# Minibinder mutations against a carboxypeptidase regulatory-like domain-containing protein

The target was a carboxypeptidase regulatory-like domain-containing protein from Hyphomicrobiales.

Target sequence: MRFSGVILACVFVSGCQSTSSTAPPVRFDAQAAQFIHEKGPHRIEGQALFITRDGTPHQLTGETVRLVPATSYAVARFRAFYRGRSSIPAMWIPSVDADRTYASYTRTTRARAGGVFSFDHVAPGTYFVTAQKIYTAKGSFTPEGATMYETVRVSPDQPAVAVTLVGREEGRF

Starting binder sequence: MKKYTPEELKEKIKSVLEEFQKFGGFEYEIDVDENLEATVIIYEKNIFGEKKKIGIFSIGEDVIDSKVSPA

Predicted starting complex, target first:
Amino acid sequence: MRFSGVILACVFVSGCQSTSSTAPPVRFDAQAAQFIHEKGPHRIEGQALFITRDGTPHQLTGETVRLVPATSYAVARFRAFYRGRSSIPAMWIPSVDADRTYASYTRTTRARAGGVFSFDHVAPGTYFVTAQKIYTAKGSFTPEGATMYETVRVSPDQPAVAVTLVGREEGRF
Amino acid sequence: MKKYTPEELKEKIKSVLEEFQKFGGFEYEIDVDENLEATVIIYEKNIFGEKKKIGIFSIGEDVIDSKVSPA
């Protein structure tokens, strides 16, 4: 007999991606992002790792890796989310609103054994490659792990480009 | 022999999770059955605002205080 309707989980205060009350926000532009759907002859190859507090590396085997077109919207969103870092620890991940339209202008894969991943048939352009590994340790509610990204430029002149994602559980604030 | 009602146990768990939420955007669900077994589900969000379960906990009344860790 469960009645959880007594108190609705409270609304998160302060807007997620809103960083200024005096300037218009950068809007998602589906046309600018459309090149994520184009087939090209190039490949992105990579490996995803995260480093625990004790300095031990772990491979992100089985985790989702995302390819994101680096539109001005994406640049602004990644800048706000990561605050100038390429990795932030789990407890510093800000709350963001879901945006299903934005999320649909991405490609996904899963890291295989060794944390190895690839994206085939990539069109030339600039992309973010992002992954995260967030978990709770045994006996704790505290989220641990990291989220990470790197910028990748796919040049028309190169058949493949390599990227390494490194997340770090320990952050400096 | 109940130490808490289901509602009291839920509120105790909720207060601990609310302390963690002050640091990040994770979400949670708490369900307490009539046997005072609490199920707590923790969700992460990614940069797209998508949520994924990262932890599922079953906590009995007798271990609740030992399961709570300050951040």

All structures and binding effects described here were predicted by computation, not measured in the laboratory.

## K45R

Against the starting design, which served as the initial reference, the K45R mutant tied on predicted affinity. Lys45, in the binder's second strand, had only grazed the target. Arginine packed against target Ser95 and made a backbone hydrogen bond to Gln132, but these contacts brought no clear benefit, and lysine was kept.

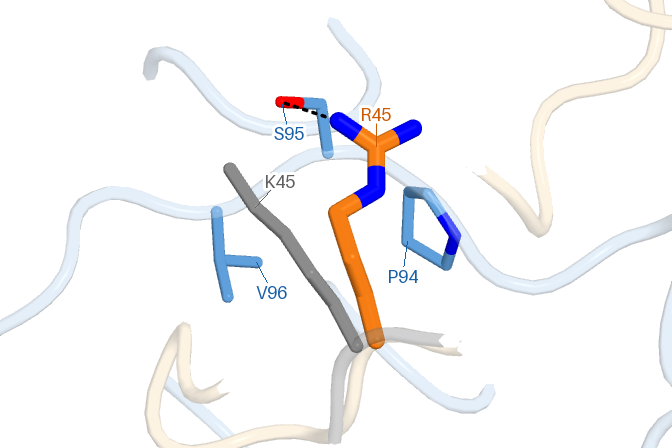
K45R near target Pro94, Ser95 and Val96, with the old side chain gray, the new one orange and target residues blue. Each close-up shows one of several predicted models, with close polar atoms joined by dashes; a bond that most other predictions lack is treated as absent in the text.

## E44N

In the E44N mutant, the modelled interaction with the target was preserved. Like glutamate, asparagine at this second-strand position hydrogen-bonded to target Gln132 and packed against Ile134, suggesting that the negative charge was dispensable. The reference was unchanged.

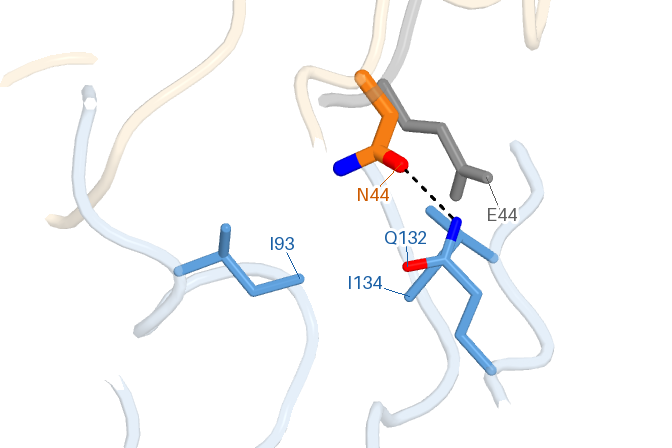
E44N beside target Ile93, Gln132 and Ile134.

## F26I

The binder was modified through F26I, and its predicted affinity rose. Both side chains, in the first strand, rested on target Pro143, so the gain may have come from nearby adjustments around the smaller residue. Binder Phe20 and Phe23 gained contacts with target Thr142 and Pro143, respectively, and a backbone hydrogen bond to target Ile93 passed from Gly25 to Gly24, although binder Ile54 lost some packing. This mutant became the reference.

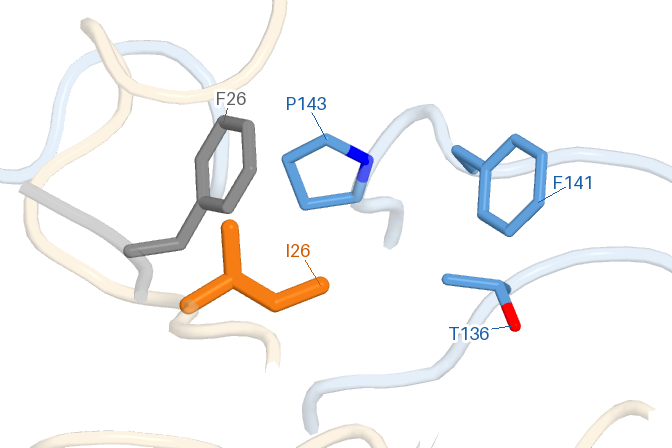
F26I with target Thr136, Phe141 and Pro143.

## E44Q

E44Q was predicted to be unfavorable for binding and was not adopted. Glutamine removed a like-charge pairing with target Glu63, but left Gln132 and Ile134 to contact Ile93 and the backbone of Ala90. The pose shifted, and binder Tyr28 and Val40 lost their packing on target Phe141, which may have outweighed the new contacts.

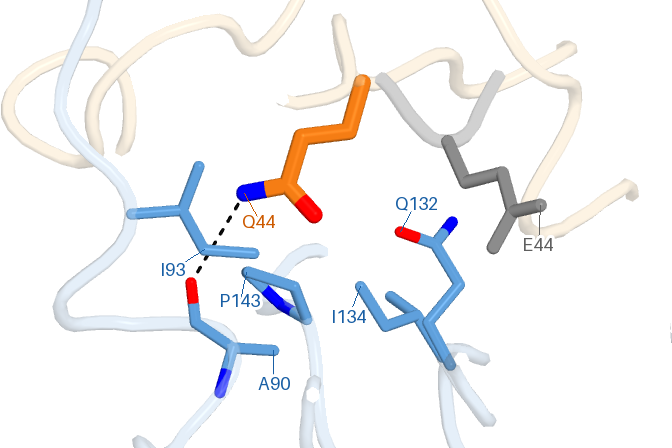
E44Q among target Ala90, Ile93, Gln132, Ile134 and Pro143.

## I26E

Modelling suggested that, upon I26E, the binder lost much of its affinity. No reliable bound arrangement emerged, and isoleucine was retained. Phenylalanine and isoleucine had both offered a nonpolar surface to target Pro143, where a carboxylate would probably be costly to bury.

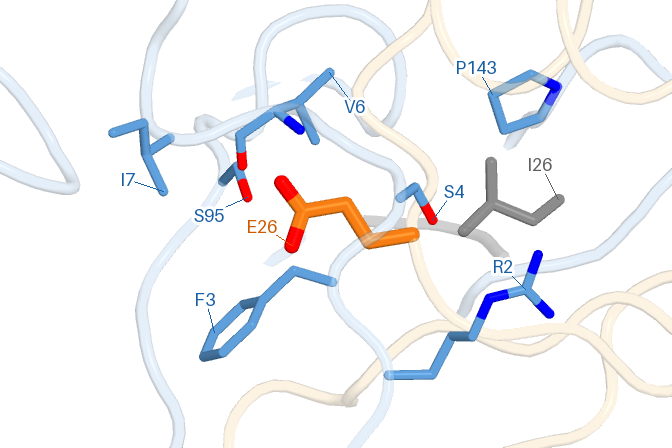
I26E overlaid on the reference pose, with target residues including Ser95 and Pro143.

## G24L

G24L was evaluated next, and this binder was expected to bind far more weakly than the reference. Its placement on the target was uncertain. Gly24, which was kept, lay in a loop and formed a backbone hydrogen bond with target Ile93. Leucine may have crowded this close approach or disfavored a conformation accessible to glycine.

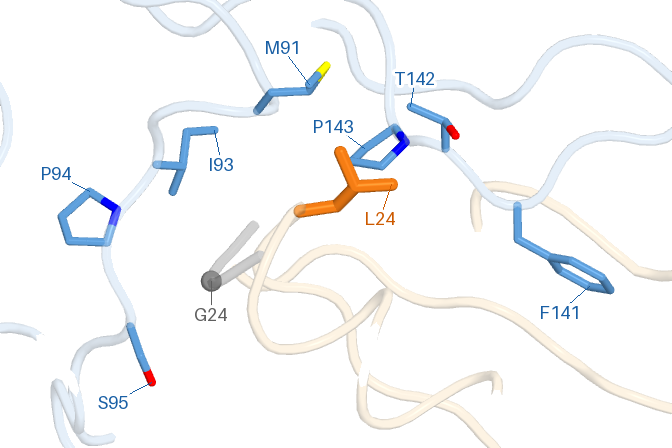
G24L overlaid on the reference pose, with target residues including Met91, Ile93, Pro94 and Ser95.

## F48Q, E50I and F57L

The mutant combining F48Q, E50I and F57L lost heavily to the reference on predicted affinity, gave no dependable pose and was discarded. The binder's loop residue Phe48 had packed against target Arg66, Tyr102, Ala103 and Thr106. In the third strand, Glu50 had formed a salt bridge with target Arg66, and Phe57 had contacted Gly139 and Phe141. Removing two aromatic rings and a charge pair plausibly explained the loss, but their shares could not be separated.

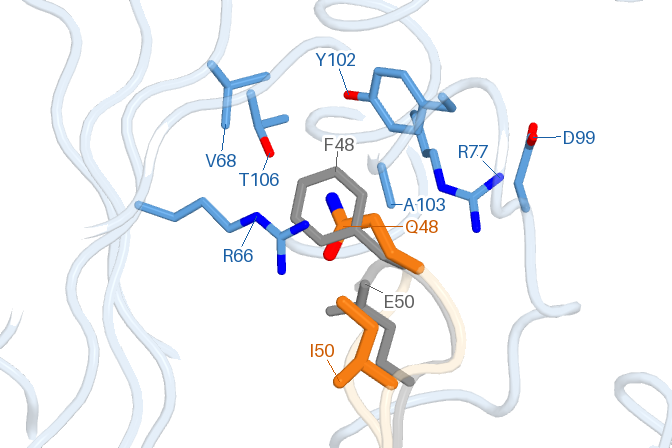
F48Q and E50I overlaid on the reference pose, with target residues including Arg66, Tyr102, Ala103 and Thr106.

## F20Y and F57Q

With F20Y and F57Q together, the computed interaction was strengthened. Tyr20, in the first helix, kept phenylalanine's contacts with target Phe141 and Thr142. Gln57 still packed on Phe141 and added hydrogen bonds to target Thr136 and the backbone of Gly139 and Ser140. An amide seemed well suited to this loop's polar groups, although neither mutation was tested alone. Both entered the reference.

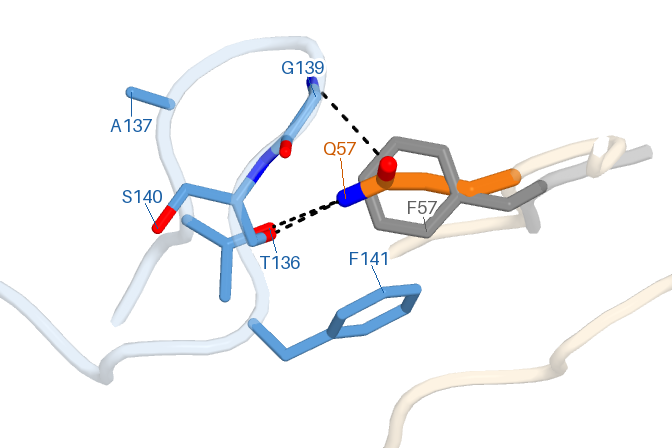
F57Q beside target Thr136, Ala137, Gly139, Ser140 and Phe141.

## V16Y, Y28F and E44Q

When V16Y, Y28F and E44Q were introduced, predicted affinity rose, and all three were carried forward. In the first helix, Tyr16 reached target Phe141, whereas valine had made no stable contact in the reference. Phe28, in the first strand, kept its packing on Phe141 but gave up tyrosine's hydrogen bond to that residue's backbone. Gln44 again moved from target Gln132 and Ile134 to Ala90 and Ile93. Because E44Q alone had been unfavorable earlier, either its effect depended on context or the accompanying mutations compensated for it.

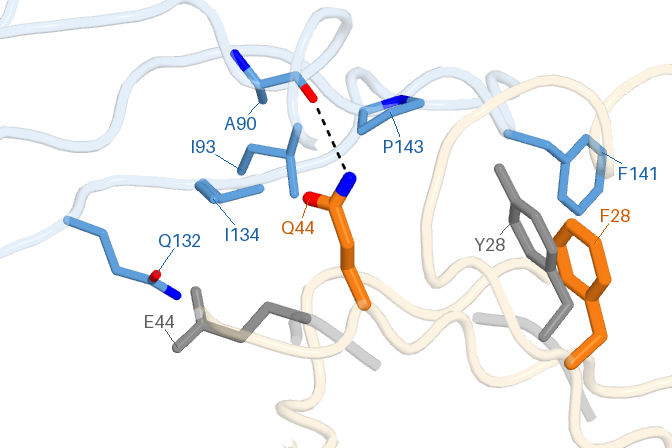
E44Q and Y28F with target residues including Ala90, Ile93, Gln132 and Phe141.

## G24S and E50N

The combination of G24S and E50N was predicted to be strongly unfavorable and was set aside. Ser24 lacked glycine's backbone hydrogen bond to target Ile93, while neutral Asn50 lost the salt bridge to target Arg66 and the packing on Ala103. Neighboring binder residues Phe23 and Gly25 also lost contacts. The result echoed G24L, but either mutation could have been responsible.

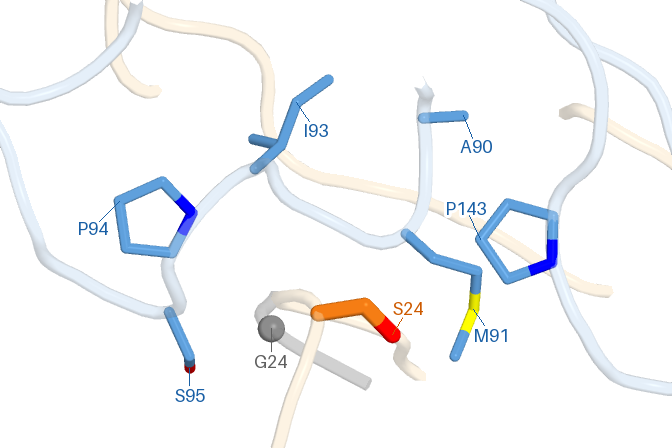
G24S near target residues including Met91, Ile93, Ser95 and Pro143.

## F23M, Q44G and N46S

Upon F23M, Q44G and N46S, the binder lost substantial affinity in the model, and the reference stood. In the loop, Met23 retained target Pro143 but not phenylalanine's contacts with Met91 and Thr142. Gly44 had no side chain to reach target Ala90 or Ile93, while second-strand position 46 was peripheral as either asparagine or serine. Reduced coverage of the target was a likely cause, though no single mutation could be blamed.

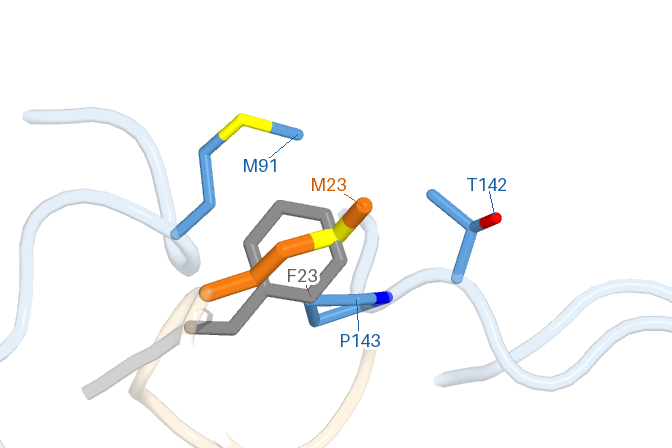
F23M with target Met91, Thr142 and Pro143.

## G49L and Q57S

The G49L and Q57S double mutant was expected to bind far more weakly than the reference, and was dropped. No trustworthy complex was obtained. Gly49, in the third strand, had lightly touched target Val96 and Ala98, where leucine might not fit. Serine was probably too short to reproduce the hydrogen bonds from binder Gln57 to target Thr136, Ala137, Gly139 and Ser140. Either change may have mattered.

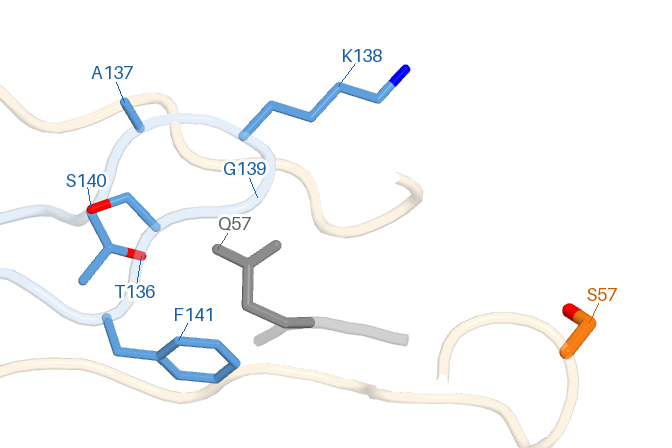
Q57S overlaid on the reference pose, beside target Thr136 through Phe141.

## I59V and I64L

Against the reference, the mutant carrying I59V and I64L tied on computed affinity and was not adopted. Shortening third-strand Ile59 left only a glancing contact with target Phe141, suggesting that this packing was secondary. Position 64, in the binder's second helix, made no persistent contact with either side chain.

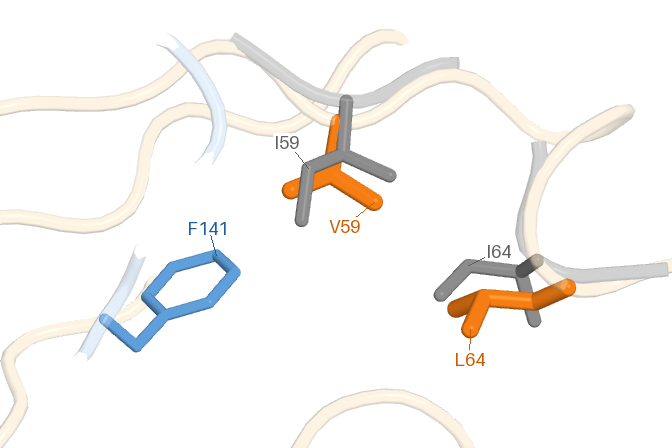
I59V and I64L with target Phe141.

## D31S

In the D31S mutant, predicted binding was preserved. Neither aspartate nor serine at this first-strand position engaged the target consistently, which probably explained the tolerance. Aspartate was kept.

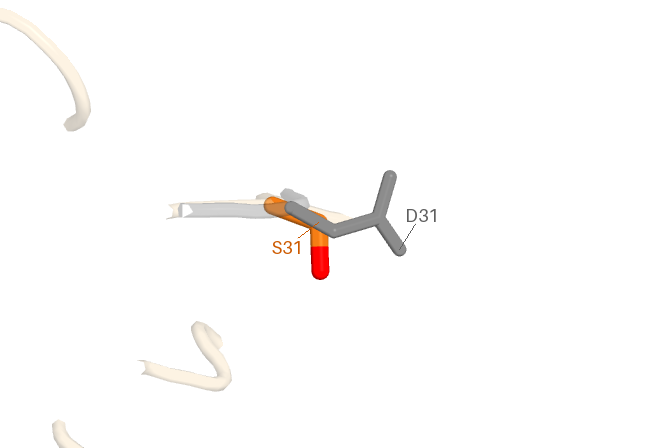
D31S, with no target residue close enough to be drawn.

## G60D

With G60D, the binder's modelled affinity held steady. This third-strand position formed no lasting target contact before or after the mutation, so the added charge apparently had little to act on. The reference was unchanged.

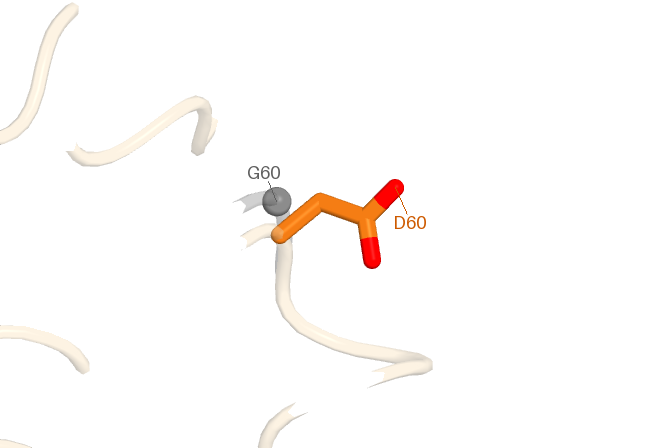
G60D, with no target residue within drawing range.

## Y20H

Y20H was predicted to be unfavorable for binding. The smaller, more polar histidine did not maintain tyrosine's packing on target Phe141. Binder Gln21 gained a contact there, but Tyr16 lost its own, and Gly24 lost its hydrogen bond to target Ile93. A larger aromatic ring thus appeared to help position both helix and loop, and tyrosine was retained.

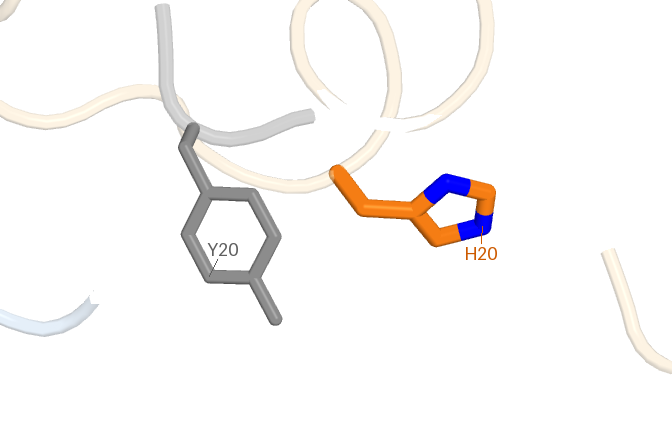
Y20H with the reference binder overlaid on the mutant's pose, and no target residue close enough to be drawn.

## Final design and interface preferences

The best design carried V16Y, F20Y, F26I, Y28F, E44Q and F57Q. It was predicted to bind far better than the starting design, with a confidently modelled interface.

Final binder sequence: MKKYTPEELKEKIKSYLEEYQKFGGIEFEIDVDENLEATVIIYQKNIFGEKKKIGIQSIGEDVIDSKVSPA

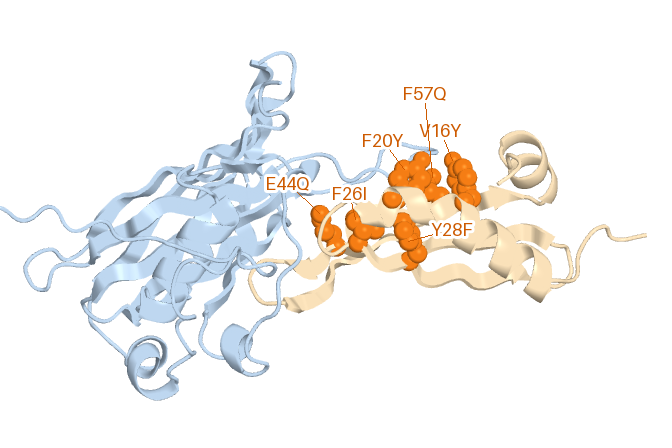
The final complex, with the target pale blue, the binder pale orange and side chains differing from the start shown as orange spheres.

The predictions favored surrounding target Phe141 with aromatic and aliphatic side chains, supplied by binder Tyr16, Leu17, Tyr20, Phe28, Val40 and Ile42. Beside them, binder Gln57 hydrogen-bonded along the target loop from Thr136 to Ser140, and Ile54 packed on Ile134, Thr136 and Pro143. Target Pro143 suited a nonpolar partner at binder position 26, preferably isoleucine, with Phe23 alongside. Glycine at binder position 24 appeared to permit backbone pairing with target Ile93.

At a second patch, binder Ile47 contacted target Arg77, Phe78 and Phe81, Phe48 lay against residues including Arg66, Val68 and Tyr102, and Glu50 paired with Arg66. Support for keeping Phe23, Phe48, Glu50 and Gln57 came only from modelled contacts and combined mutants. Binder position 44 accepted several polar residues, with glutamine depending on context, and positions 31, 45, 59, 60 and 64 tolerated the substitutions tried.

The predictions argued most directly against glutamate at binder position 26, leucine at 24 and histidine at 20, and less directly against shortening the side chains that covered these two patches.